User: The target is an ASCH domain-containing protein from Flavobacterium: MLLTFSKQKFEDLIKKNIKQHTIRADKTNRWKAGNSIQFWNGNPRNTRGKMKPYQFGNAIVDRVLPIEIYPNENKIIVENFTYEKENLDYIAVNDGFDNWEEMKTFFTENFTGKLIIWKDCSWL

The starting design is a nanobody: QVQLVESGGGLVQAGGSLRLSCVVSGSISDIYVMGWYRQAPGKQRELVAAILSIGLTYYVDSVKGRFTISKDNAKKTVYLQMNSLKPEDTADYFCNLQYGPGGKYSVWGQGTQVTVSS

Modelled complex:
């Protein structure tokens, strides 16, 4: 299964094991633990861009957790846990942001989806 | 009533290793975050590492690559493996637990002393 990232910083952070998960809508519940991951810079199905997409690595899905993000209430719910305050920064950093304030610039409205956590990374 | 008991501190030479343990006792629900903090004489208590209930970990820059936080849910225990210890790691080390709705309650252990000699 493909995980595409549009920003060079996310590839860099994934390779440094600083970004350790991603958040996706996954409305059809396709992501499962044990699924293979291909990490892509750019979308391989979008050939009209000036930069060619490329695969930079592989991994295995370790866990898939339901997540709800409430940017205006400053809370994140993962499974049965409501995270607030400094704990939001822990989640944001693991998702490749500097802090919760930066993460809110990407999640500007309420969002429901999946937290996809990987293991066993290898780089191309 | 929730109590935390730290153990595993002691005197160690620079470059050595120690493993700290924090045992949680009492009836608790909704453990949100467990963390290790340290306080050197005359300094403020600072975060060292945290582990969220969902298993994500966080480390301050000064300990990345040297310290590892982990948990054993069956034993209600959180560990801090401390490798490549430096004299500047000398401090009283405290376990902290955030629990209850939204992690709004917290409790501290009494601490365990780590002394790293040069």

How does it sit?

Model: All structures and outcomes here are model predictions, untested by experiment. Numbering is sequential along each chain, with no antibody scheme.

CDR2 supplies most contacts. Its L52 rests against target Y83, Y90 and I91, while S53 hydrogen-bonds to target Y83 and I54 meets target L65, V78 and Y83. Binder L47, A50 and Y58 gather around target Y90. In CDR1, Y32 lies along target F81, T82 and Y83, and in CDR3, Q98 hydrogen-bonds to target E86 and N87.

User: What does the first trial, V33N with L52W, do to complex formation?

Model: It is predicted to be strongly disfavoured. Binder V33 only grazes target N87 and Y90, whereas L52 sits among hydrophobic side chains. The variant has no reliable pose. Tryptophan may be too bulky there, but the substitutions cannot be separated.

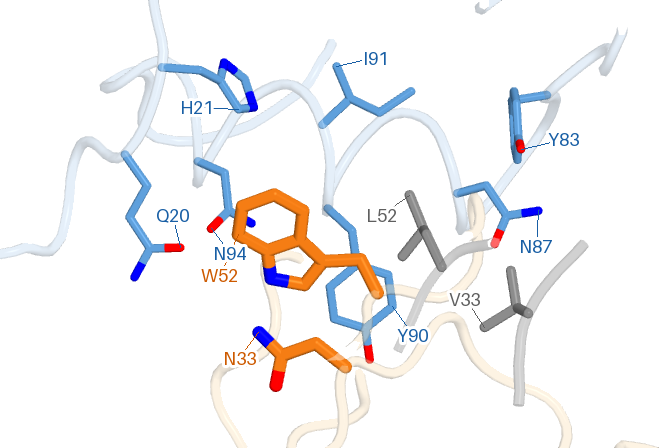
L52W and V33N near target Y83, N87, Y90 and I91, with old side chains gray, new ones orange and target residues blue. Only one of the repeated predictions is pictured each time, with dashes for its possible hydrogen bonds; the description keeps to bonds found in a majority of the models.

User: Does G103L make a better or a worse binder?

Model: A far worse one, by prediction. This CDR3 glycine has no lasting contact. Leucine reaches target F81, as does binder I31, but binder Y32 loses its packing on target F81, T82 and Y83. The loop may need glycine's flexibility or small size.

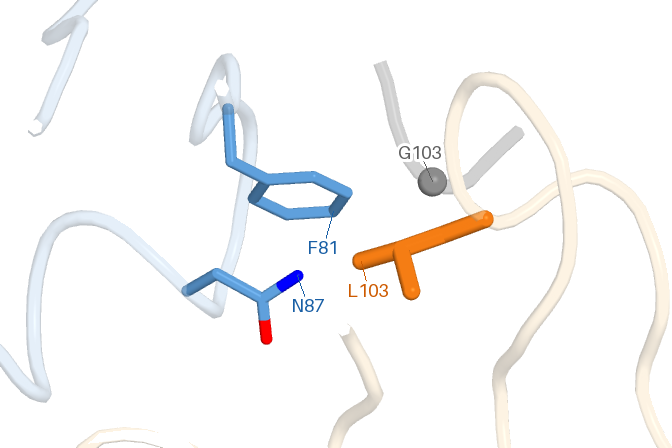
G103L with target F81 and N87.

User: Is binding stronger or weaker with S106R?

Model: Stronger, as predicted. Serine at this CDR3 position makes no consistent contact, while the long, positive arginine forms a salt bridge with target E86. That probably outweighs binder L56 losing touch with target N94. This variant becomes the working design.

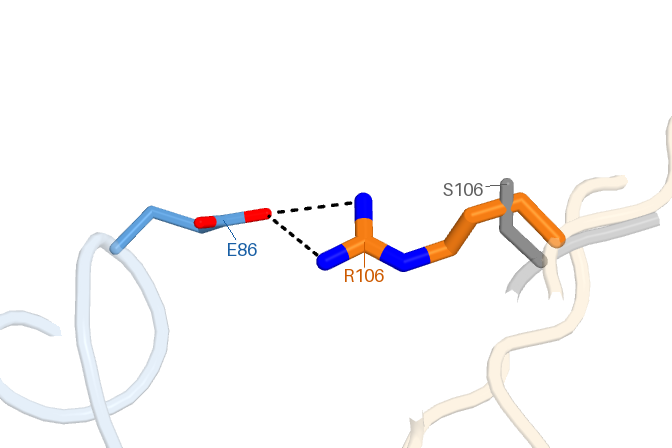
S106R with target E86.

User: Does L52S bring stronger binding than the working design?

Model: No, predicted binding weakens sharply, and no dependable pose emerges. Serine is presumably too small and polar to replace leucine against target Y83, Y90 and I91.

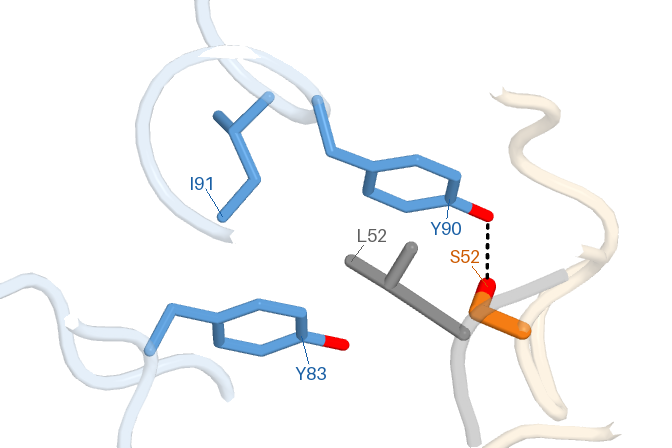
L52S with target Y83, Y90 and I91.

User: After L52N and S53Y, how well does it bind?

Model: It is expected to bind far less well. The pair removes both that leucine and the serine that hydrogen-bonds to target Y83. The pose is too uncertain to show new contacts, and either substitution could be responsible.

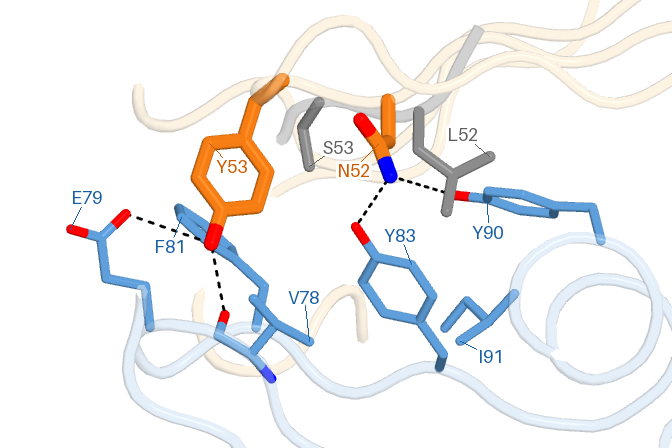
S53Y and L52N with target F81, Y83, Y90 and I91.

User: How does S53D compare with the working design?

Model: It is predicted to underperform badly. Aspartate keeps serine's contact with target F81 but loses the hydrogen bond to target Y83. A small, neutral hydroxyl seems to suit these aromatic surroundings better than a charge.

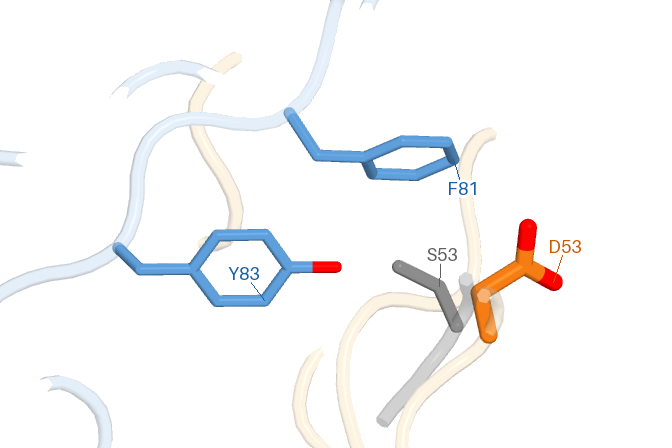
S53D with target F81 and Y83.

User: What do L56I and R106N do to complex formation?

Model: They are predicted to leave it about unchanged. In CDR2, isoleucine keeps leucine's contact with target H21 and adds target I91 and N94, while asparagine gives up the salt bridge to target E86. Gain and loss may cancel. The working design stays.

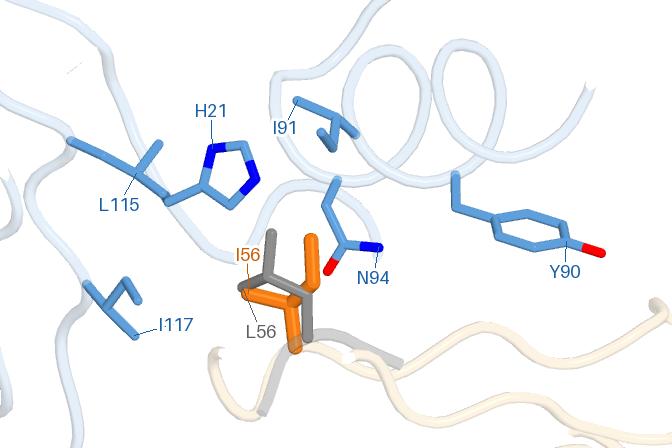
L56I with target H21, I91 and N94.

User: Do I31Q and L56I make a better or a worse binder?

Model: Neither; predicted binding stays comparable. Binder I31 in CDR1 only brushes target F81, whereas glutamine lies against it and hydrogen-bonds to the backbone of target V78 and E79. Binder I56 touches target H21 and N94. The pose shifts: binder V33 and Y37 gain contacts while Y32 loses its packing. The exchange brings no net benefit, and neither substitution is kept.

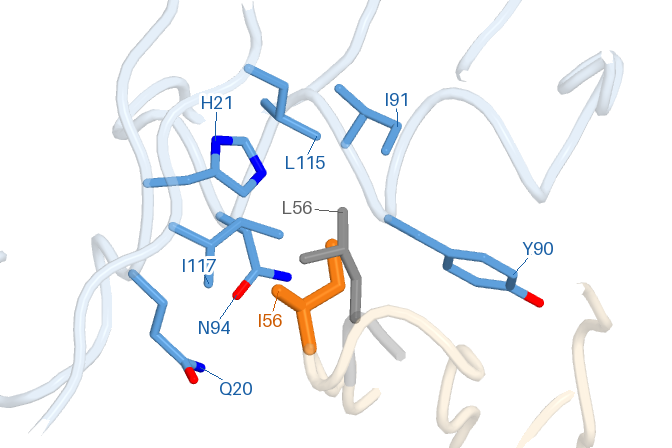
L56I with target H21, Y90, I91 and N94.

User: Stronger or weaker with A50V and G102S?

Model: Stronger, in the model. Valine offers more hydrophobic surface than alanine to the same target Y90 ring. In CDR3, serine lightly touches target T82 and E84, where glycine has no stable contact. Binder Y32 also gains a hydrogen bond to the target T82 backbone. Either substitution may be responsible, and both join the working design.

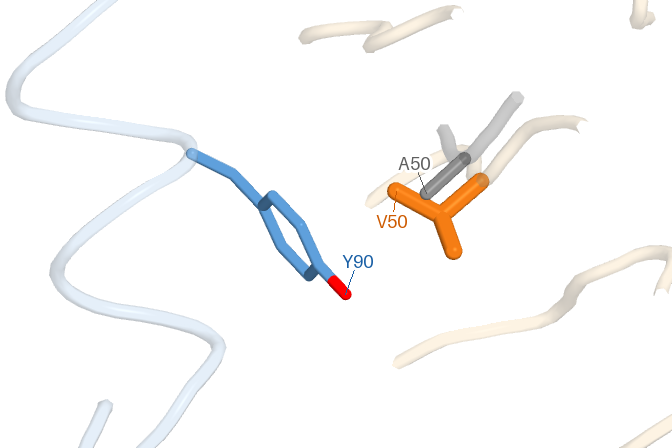
A50V with target Y90.

User: Do L52N and I54Y strengthen binding?

Model: No, it is predicted to weaken. Tyrosine keeps isoleucine's contacts and adds target L65 and L115, but asparagine holds only target Y83, losing Y90 and I91. Given L52S, the missing leucine is the likelier cause, though tyrosine is not tried alone.

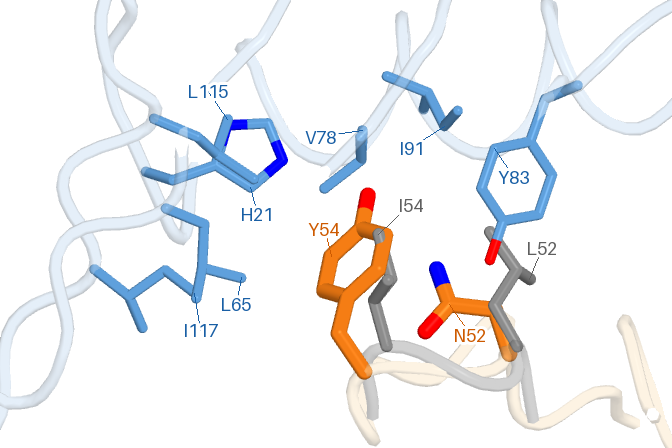
I54Y and L52N with target L65, V78, Y83, I91 and L115.

User: How well does it bind after I31T and R106S?

Model: Less well, the predictions suggest. Threonine settles against target E79 and F81, improving on isoleucine's glancing contact, and binder V33, I54 and L56 add packing. However, the salt bridge to target E86 disappears, and binder Y32 leaves target F81 and T82. Reversing the helpful S106R plausibly contributes.

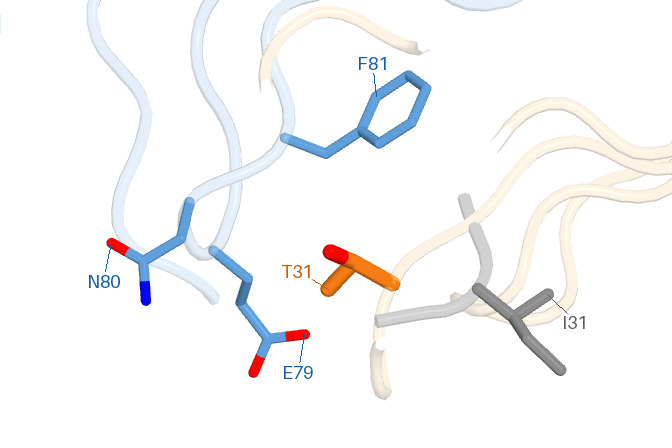
I31T with target E79, N80 and F81, the old binder laid onto the new pose.

User: How does Y32W with Y58L compare with the working design?

Model: It is predicted to fall far short. Tryptophan keeps none of tyrosine's hold on target F81, T82 and Y83, perhaps because the larger ring does not fit. Leucine still meets target Y90 and V93, but without an aromatic face. Binder I54 gains target F81. Both substitutions may hurt.

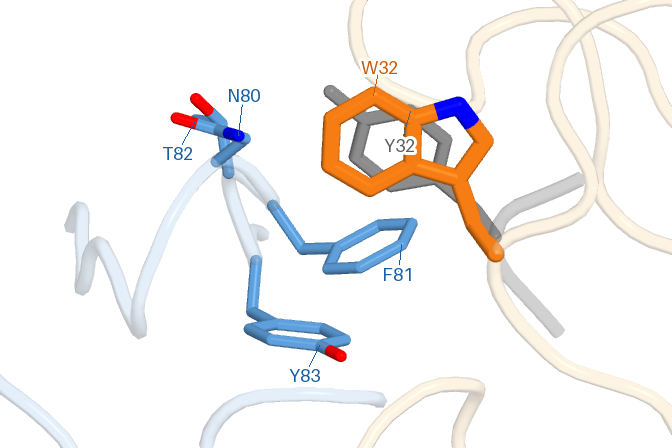
Y32W with target F81, T82 and Y83.

User: What does G55D do to complex formation?

Model: Little change is predicted. This CDR2 glycine hardly reaches target R63, and aspartate forms a salt bridge with it. Binder I54 gains target L65, but binder Q98 loses its hydrogen bond to target E86. These changes may offset one another, and the substitution is not kept.

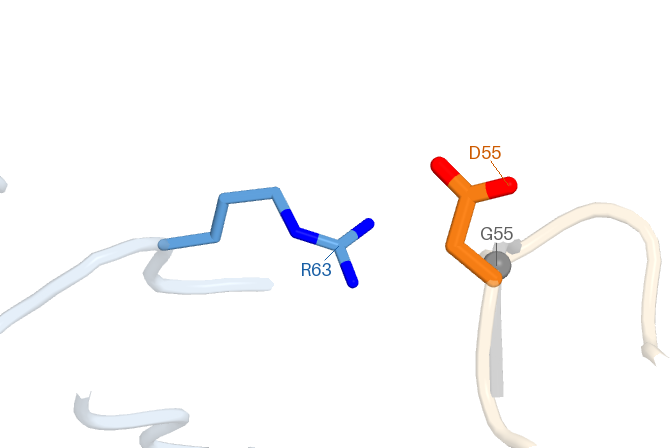
G55D with target R63.

User: Does Y58I make a better or a worse binder?

Model: A worse one, as modelled. Isoleucine touches target Y90 and V93 just as tyrosine does, and binder L56 gains target N94, so the contacts do not explain the decline. Tyrosine's broad ring may cover this helix better, which would also fit the Y58L result.

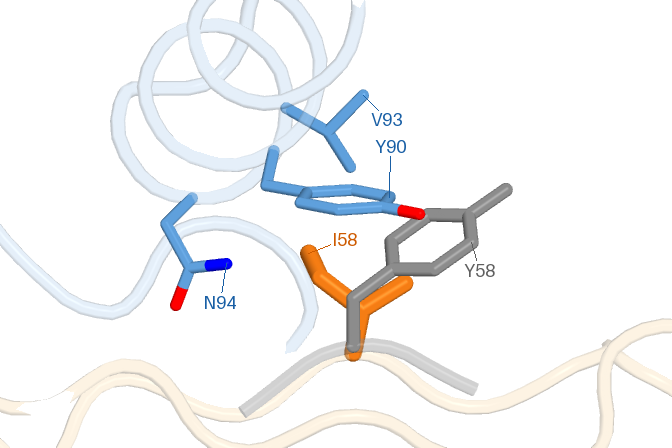
Y58I with target Y90, V93 and N94.

User: Stronger or weaker with Y32V and L56I?

Model: Stronger, by prediction. Valine keeps only target Y83, giving up tyrosine's packing on target F81 and T82 and its backbone hydrogen bond. Isoleucine trades target H21 for I91 and N94, and binder I54 gains target L65. Closer CDR2 packing may explain the gain, but neither substitution is tried alone. Both enter the working design.

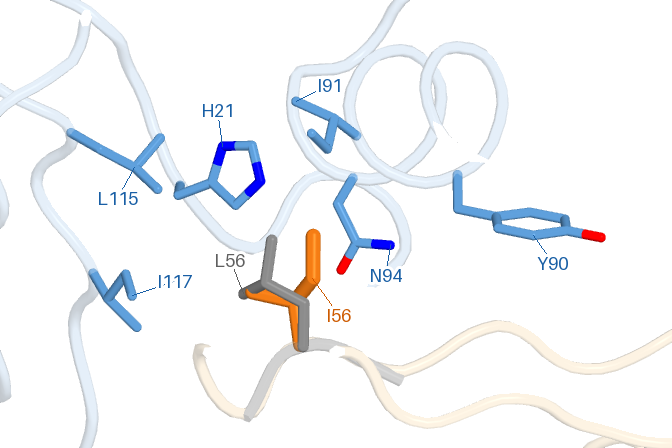
L56I with target H21, I91 and N94.

User: Does S102T bring stronger binding?

Model: No, predicted binding roughly matches the working design. Serine by now rests against target T82 and E84, and threonine does the same, its extra methyl finding no new partner. Serine stays.

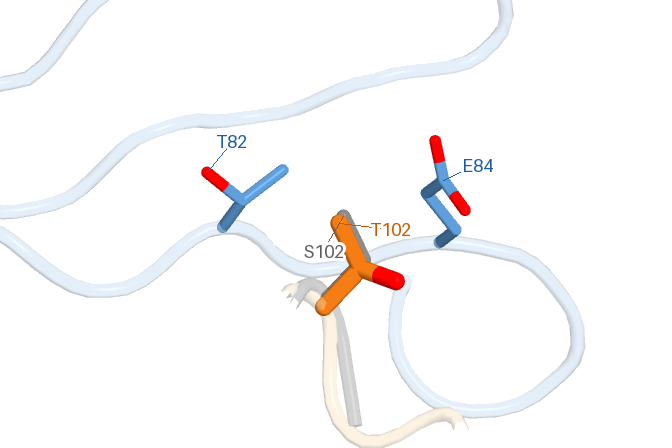
S102T with target T82 and E84.

User: Which design is best overall, and what does this target want?

Model: The best carries Y32V, A50V, L56I, G102S and S106R. It has a confidently modelled interface and is predicted to bind far better than the start.

Its sequence is: QVQLVESGGGLVQAGGSLRLSCVVSGSISDIVVMGWYRQAPGKQRELVAVILSIGITYYVDSVKGRFTISKDNAKKTVYLQMNSLKPEDTADYFCNLQYGPSGKYRVWGQGTQVTVSS

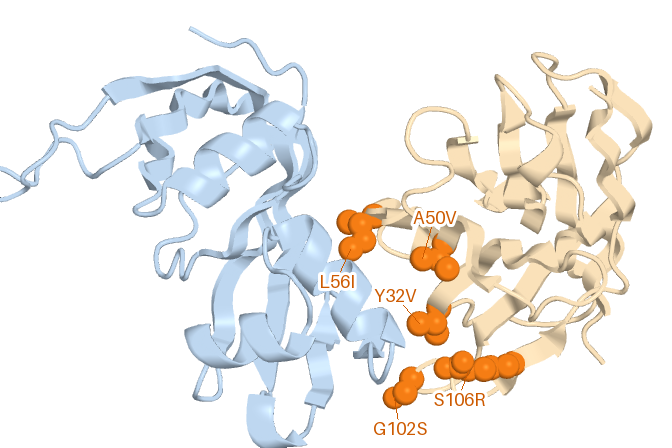
The final complex, target pale blue and binder pale orange, with side chains that differ from the start as orange spheres.

The predictions favour a mostly hydrophobic CDR2 surface over target Y83, Y90 and I91. On the binder, that means leucine at 52, a small hydroxyl at 53 for target Y83, and tyrosine at 58 for target Y90 and V93, with I54 covering target L65 and V78. At the edge, they favour arginine at binder 106 for target E86, which binder Q98 also contacts. Valine at binder 32 and 50, isoleucine at 56 and serine at 102 are supported only in their pairs.

They argue against polar replacements for binder L52, aspartate at 53, an aliphatic residue at 58 and leucine at 103, and less certainly against tryptophan at 32 or 52. New contacts, even a salt bridge, need not improve predicted binding when others are lost.